Side-chain replacements in a nanobody directed at a DUF6894 protein

The target is a DUF6894 domain-containing protein from Methylobacterium, and the sequence used may represent a single domain. Its site combines a hydrophobic patch with an acidic loop and a helical region bearing further acidic side chains.

Target sequence: MLKRFYFDLVKRETILVDETGIEAADLDEAEEQAEVALQELHDSEEVANFDDGWQLAIRDETGAVLRKLPVR

Starting nanobody (VHH): QVQLQESGGGLVQAGGSLRLSCAASGRTNLVRAMGWFRQAPGKEREFVAAVTENGGSTYYADSVKGRFTISRDNAKNTVFLQMNSLKPEDTAVYYCAGSLFSIPLYSSSLYVYWGKGTQVTVSS

Residues are numbered sequentially along each chain, without an antibody numbering scheme. In the starting model, the binder's third complementarity-determining region (CDR3) covers target Leu9, Leu16, Leu41, Phe50 and Leu56 and extends to Glu40, Glu46 and Asn49. The target loop from Val17 to Gly21 meets all three CDRs, and CDR1 also reaches target Glu40.

All structures and binding effects described here are computed, not measured. Each mutant is made from and compared with the baseline, meaning the best design up to that point.

1. S108E places an acidic side chain at CDR3 Ser108, which has no persistent contact with the target. When the replacement is modeled, the complex is essentially unaffected, and the baseline is retained. Glu108 does not engage the target either, which probably explains why the added charge matters so little.

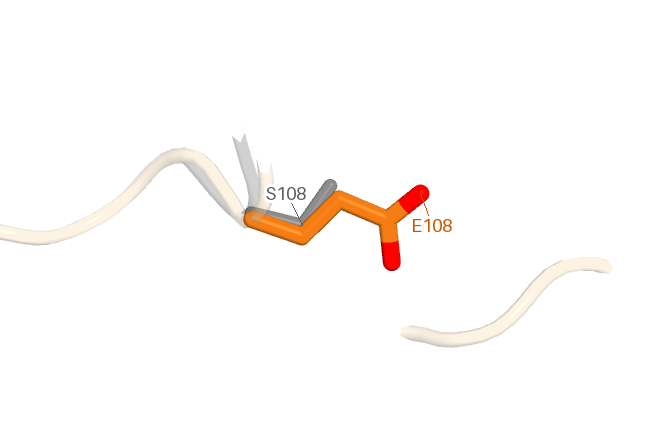
S108E, with the old side chain gray and the new one orange; target residues, blue in other close-ups, are too distant to be drawn. These views use one predicted model apiece and draw its polar contacts as dashes; some don't hold up in repeat predictions, and the text doesn't count them.

2. S102A removes the hydroxyl from CDR3 Ser102, which hydrogen-bonds to target Thr20. Introduced into this binder, it is a predicted improvement for binding and joins the baseline. Ala102 only grazes target Val17 through Thr20, and binder Ile103 loses contact with target Val17. These contacts do not explain the gain, although alanine may be less costly to shield from water than serine.

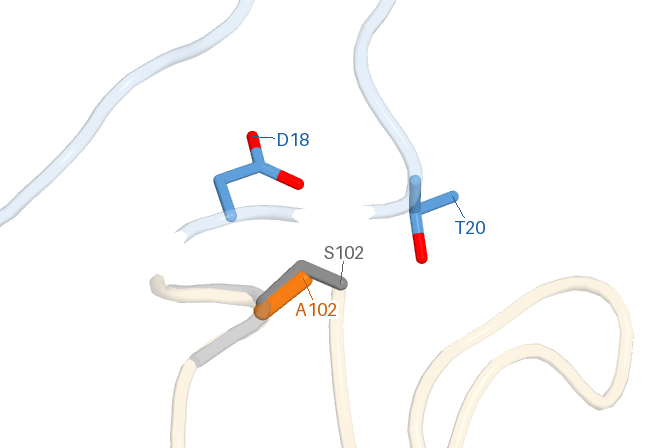
S102A beside target Asp18 and Thr20.

3. R32A+L100N alters two loops. Arg32 in CDR1 forms a salt bridge with target Asp18, hydrogen-bonds to the Gly21 backbone and lies against Ile22, while Leu100 in CDR3 rests on target Glu40 and Leu41. For this pair, predicted binding is far lower, and the baseline stands. The mutant cannot be placed reliably on the target. Loss of the charge pair, of nonpolar packing, or of both could be responsible.

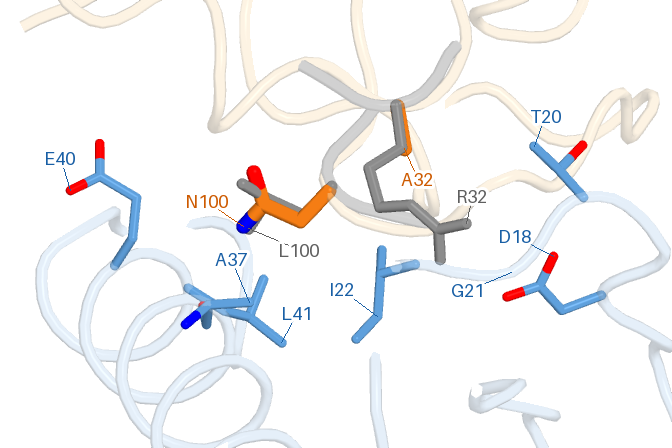
R32A+L100N overlaid on the baseline pose, with target residues including Asp18, Gly21, Glu40 and Leu41.

4. L100V shortens the binder leucine that lies against target Glu40 and Leu41. Assuming the binder acquires it, the complex is expected to be about as stable as before, so leucine stays. Val100 touches target Ala37 and Glu40. Among other shifts, binder Val112 trades target Glu46 for Leu41 and Ser44, and binder Ser109 loses its hydrogen bond to target Asn49. Gains and losses appear to cancel.

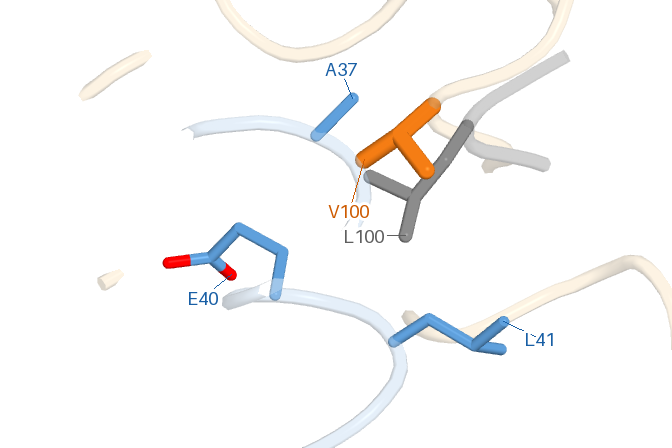
L100V near target Ala37, Glu40 and Leu41.

5. R32M puts a long, uncharged side chain in place of the binder arginine that engages target Asp18, Gly21 and Ile22. In the model, the complex is strongly destabilized, and the replacement is discarded. No dependable binding geometry emerges. Methionine can supply nonpolar contact but cannot reproduce the salt bridge or donate a side-chain hydrogen bond, suggesting that the guanidinium group is what counts.

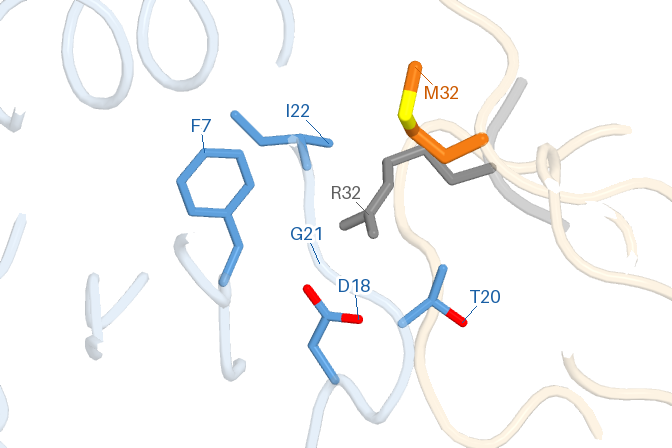
R32M with target Phe7, Asp18, Thr20, Gly21 and Ile22.

6. P104A+S109G changes CDR3 Pro104, which sits against target Leu16, and Ser109, which touches target Asn49 and hydrogen-bonds to it through the backbone. Together they are a large predicted setback for binding, and neither is kept. Ala104 merely brushes target Val17, Gly109 skims target Asn49 and Phe50, and binder Phe101 loses contact with target Leu41. Both replacements increase backbone freedom and may loosen the loop, but this mutant cannot separate their effects.

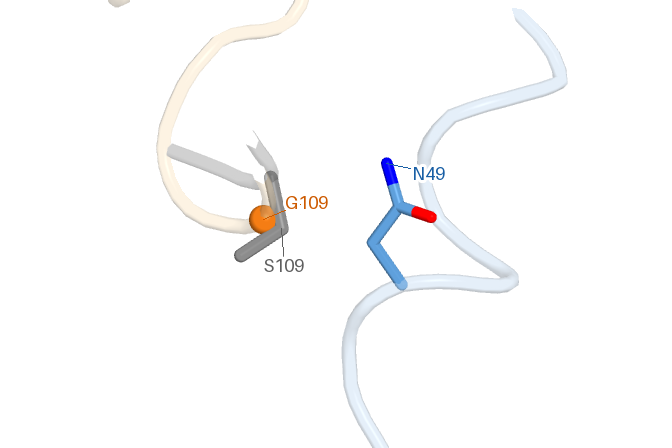
The S109G replacement beside target Asn49.

7. Y113R introduces a positive charge at CDR3 Tyr113, which lies against target Glu40 and hydrogen-bonds to it. For this mutant, computed binding is much lower, so tyrosine remains. Arg113 does form a salt bridge with target Glu40, but the packing is gone. A flexible charge pair, competing with water, is probably poor compensation for a ring that supplies both surface contact and a hydrogen bond.

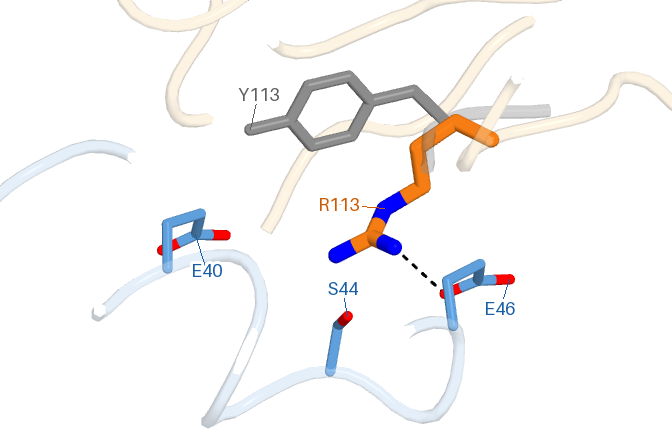
Y113R with target Glu40, Ser44 and Glu46.

8. S57K lengthens CDR2 Ser57, which makes only glancing contact with target Glu19. With lysine in place, the complex is predicted to be about as stable as before, and the baseline is unchanged. Lys57 lies along target Glu19 and forms a salt bridge with it. The cost of desolvating and ordering the lysine may offset that attraction.

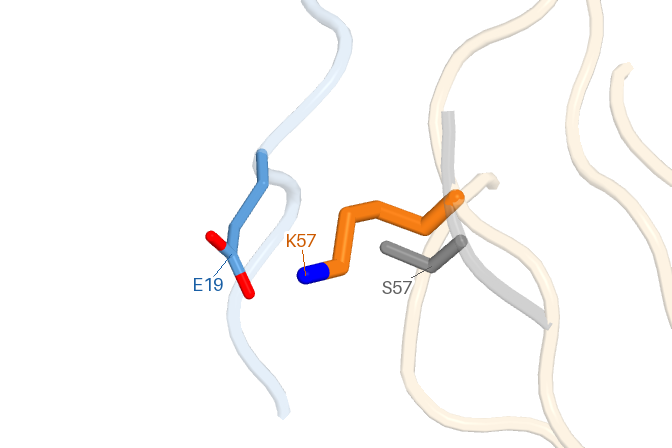
S57K beside target Glu19.

9. P104Y+Y111N replaces binder Pro104, which contacts target Leu16, and binder Tyr111, which scarcely reaches target Glu46. When the pair is modeled, the complex is severely destabilized, and the mutant is set aside. Its position on the target is uncertain. Tyrosine may crowd the proline's site, or removing the Tyr111 ring may deprive CDR3 of internal support.

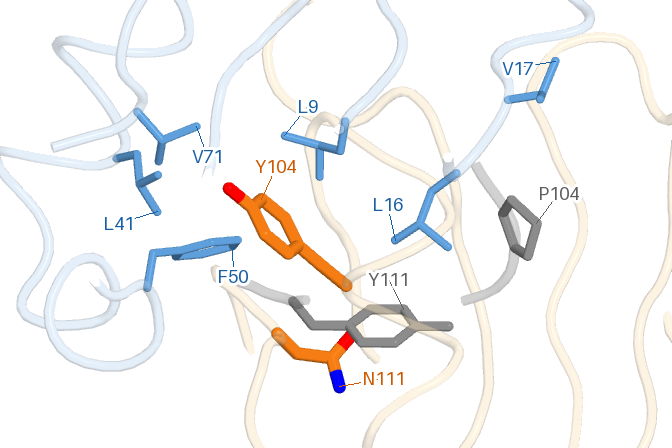
P104Y+Y111N overlaid on the baseline pose, with target residues including Leu16, Val17, Leu41 and Phe50.

10. L30F+L100T exchanges two binder leucines: Leu30 of CDR1, which touches target Glu40, and Leu100, which touches target Glu40 and Leu41. In this binder, the combination is a major predicted setback and is not adopted. The model yields no trustworthy contacts. Since similarly shaped valine is tolerated at position 100, threonine's polarity or phenylalanine's bulk is a likelier cause than shortening alone.

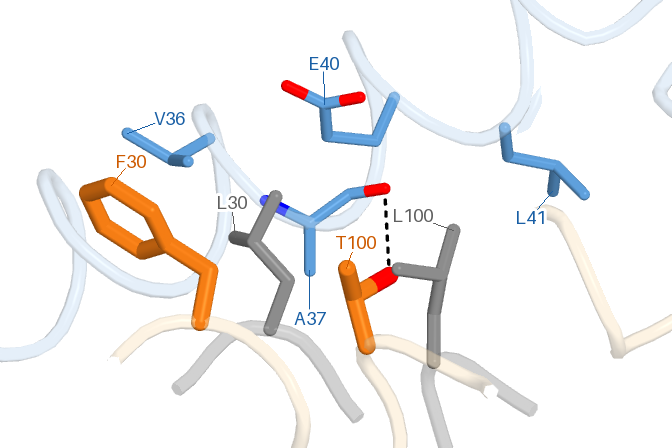
L30F+L100T with target Val36, Ala37, Glu40 and Leu41.

11. L30Q+Y113P changes binder Leu30 and Tyr113, both resting on target Glu40, with the tyrosine adding a hydrogen bond. For this combination, predicted binding is far lower, and the baseline carries on. No well-defined complex results. Proline removes the ring and hydroxyl while constraining the backbone, and glutamine makes a nonpolar contact polar; either could disturb the fit around target Glu40.

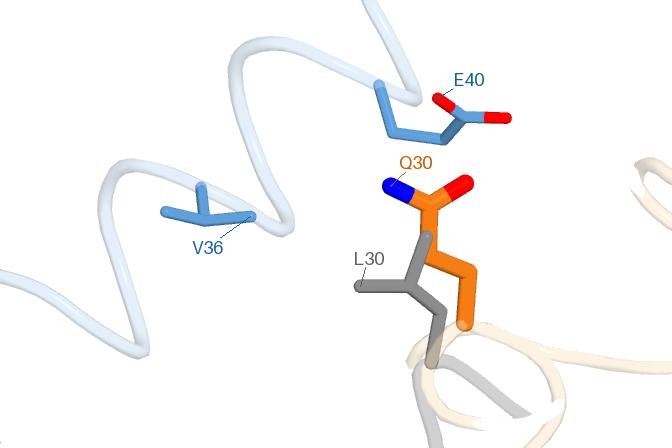
The L30Q replacement overlaid on the baseline pose, near target Val36 and Glu40.

12. I103V+V112I shrinks CDR3 Ile103, which contacts target Leu9 and Leu16, and enlarges CDR3 Val112, which contacts target Glu46. Assuming the binder acquires both, the complex is expected to be more stable, and this mutant becomes the baseline. Val103 lies against target Leu16, Val17 and Asp18, Ile112 reaches target Leu41 as well as Glu46, and binder Phe101 gains target Phe50. Redistributing nonpolar volume seems to improve the fit, though neither replacement can be credited alone.

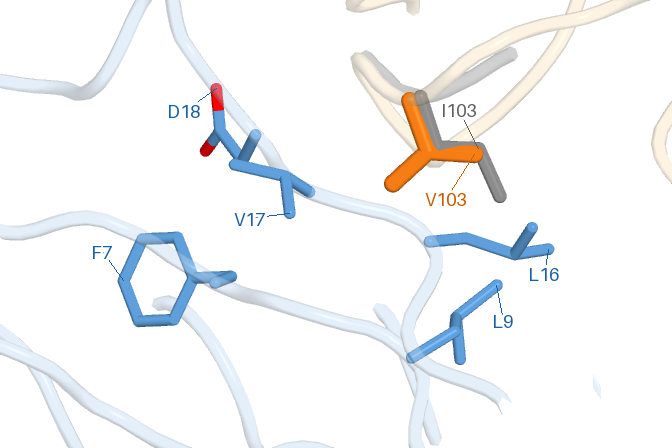
The I103V replacement among target Phe7, Leu9, Leu16, Val17 and Asp18.

13. R32G+S57T removes the binder side chain that engages target Asp18, Gly21 and Ile22, and adds a methyl group to binder Ser57, which lightly touches target Glu19 and Thr20. The modeled complex is greatly destabilized, and both replacements are dropped. The mutant has no reliable docked arrangement. Given the result for R32M, loss of arginine is the probable cause, although S57T is not tested separately.

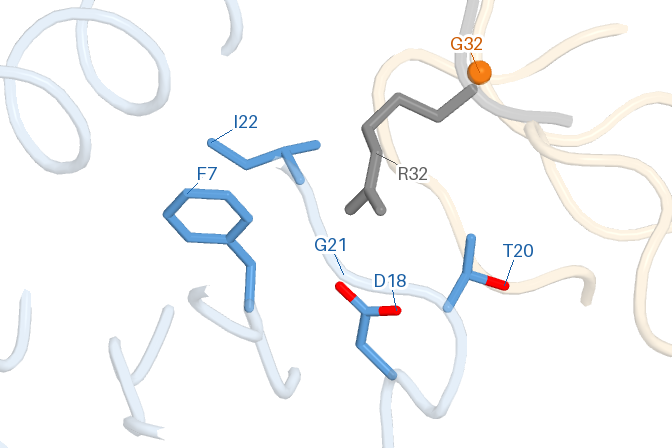
The R32G replacement overlaid on the baseline pose, with target residues including Asp18, Gly21 and Ile22.

14. P104A, now on its own, replaces the binder proline that rests on target Leu16. Introduced into the baseline, it is a predicted setback for binding, so proline is retained. Ala104 still contacts target Leu16, and binder Phe101 even gains target Leu38, so the contacts do not account for the decline. Proline's ring may help hold CDR3 in its binding conformation.

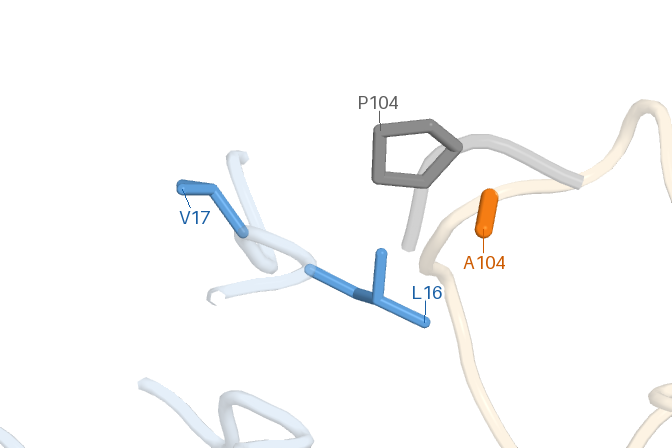
P104A beside target Leu16 and Val17.

15. L30R+F101D places charges at binder Leu30, next to target Glu40, and binder Phe101, which nestles among target Leu9, Phe50 and Leu56. For this pair, computed binding is much lower, and the baseline holds. The binder's placement is unresolved. Burying aspartate in a hydrophobic patch is a plausible cause, but a contribution from the arginine cannot be excluded.

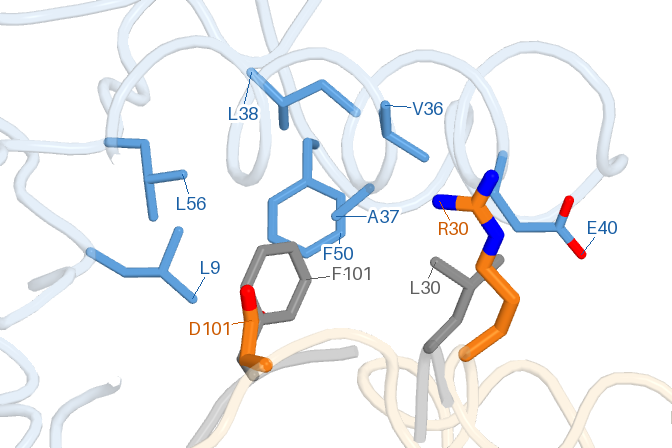
L30R+F101D overlaid on the baseline pose, with target residues including Leu9, Glu40, Phe50 and Leu56.

16. F101Y adds a hydroxyl to the binder ring that contacts target Leu9, Phe50 and Leu56. If the binder takes on this replacement, the complex is predicted to be far less stable, so phenylalanine stays. Tyr101 keeps target Leu9 and Phe50 but loses Leu56, and the backbone hydrogen bond from binder Ser109 to target Asn49 disappears. The patch apparently offers a hydroxyl neither room nor a polar partner.

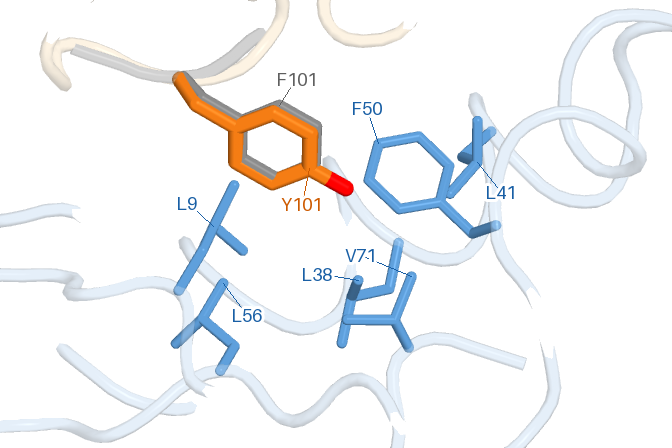
F101Y among target Leu9, Leu38, Leu41, Phe50, Leu56 and Val71.

17. V103W+L110M alters CDR3 Val103, which touches target Leu16, Val17 and Asp18, and CDR3 Leu110, which touches target Leu16 and Phe50. When both are modeled, the complex is strongly destabilized, and neither is carried forward. Trp103 hydrogen-bonds to the backbone of target Phe7 and contacts Leu9, Leu16 and Asp18, while Met110 meets target Leu9 and Phe50. Binder Phe101 loses those same residues and gains target Ala37, suggesting that the new side chains displace it.

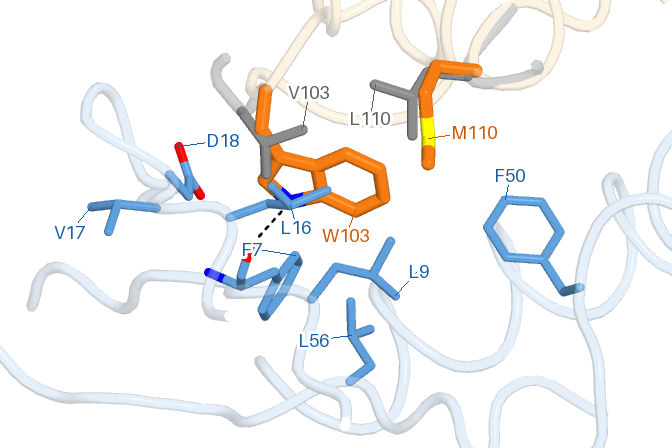
V103W+L110M with target residues including Phe7, Leu9, Leu16 and Phe50.

18. G55D gives an acidic side chain to CDR2 Gly55, which has no lasting contact with the target. In this binder, it is a large predicted setback and is not retained. Asp55 touches and hydrogen-bonds to target Thr20, while binder Thr52 loses its own hydrogen bond to that residue. Beyond this exchange, the charge may be repelled by target Asp18 and Glu19, or the turn may need glycine's backbone freedom.

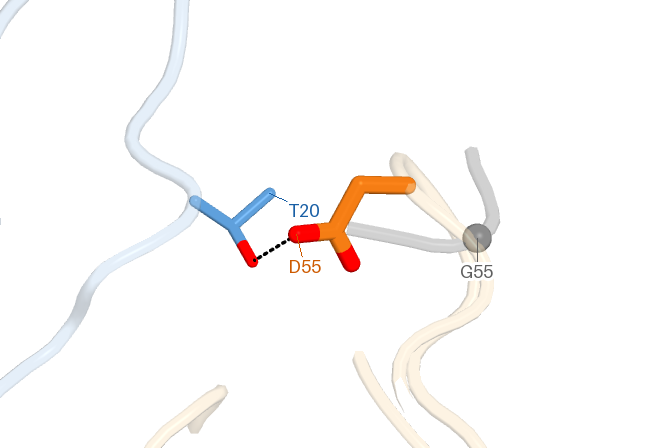
G55D beside target Thr20.

The best design overall is mutant 12, which carries S102A+I103V+V112I relative to the start. It is predicted to bind far better than the starting nanobody, and its interface is modeled with confidence.

Final sequence: QVQLQESGGGLVQAGGSLRLSCAASGRTNLVRAMGWFRQAPGKEREFVAAVTENGGSTYYADSVKGRFTISRDNAKNTVFLQMNSLKPEDTAVYYCAGSLFAVPLYSSSLYIYWGKGTQVTVSS

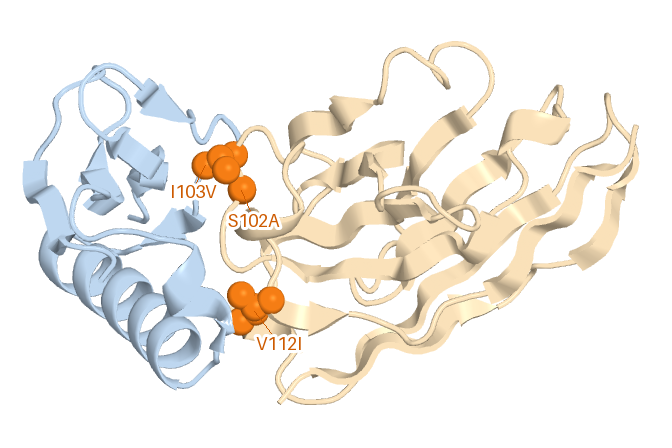
The final complex, with the target pale blue, the binder pale orange and the side chains that differ from the start as orange spheres.

The predictions favor a closely fitted, nonpolar CDR3 over the target's hydrophobic patch. Binder Phe101 sits against target Leu9, Phe50 and Leu56, with binder Pro104 and Leu110 covering target Leu16. The gains come from modest changes in chemistry: alanine at binder position 102, and valine at 103 together with isoleucine at 112. Binder position 100 accepts either leucine or valine.

Around this core, the models favor binder Arg32 for target Asp18 and Gly21, binder Tyr113 for target Glu40, and a CDR2 that keeps Gly55 and the bond from Thr52 to target Thr20. Binder Leu30 is reasonably retained, although it is replaced only in pairs. The predictions argue against removing Arg32 or Pro104, adding polarity at position 101, crowding that residue, or placing aspartate at 55. Nor does a new salt bridge guarantee better predicted binding to this acidic site, since lysine at binder position 57 is neutral and arginine at 113 is strongly unfavorable.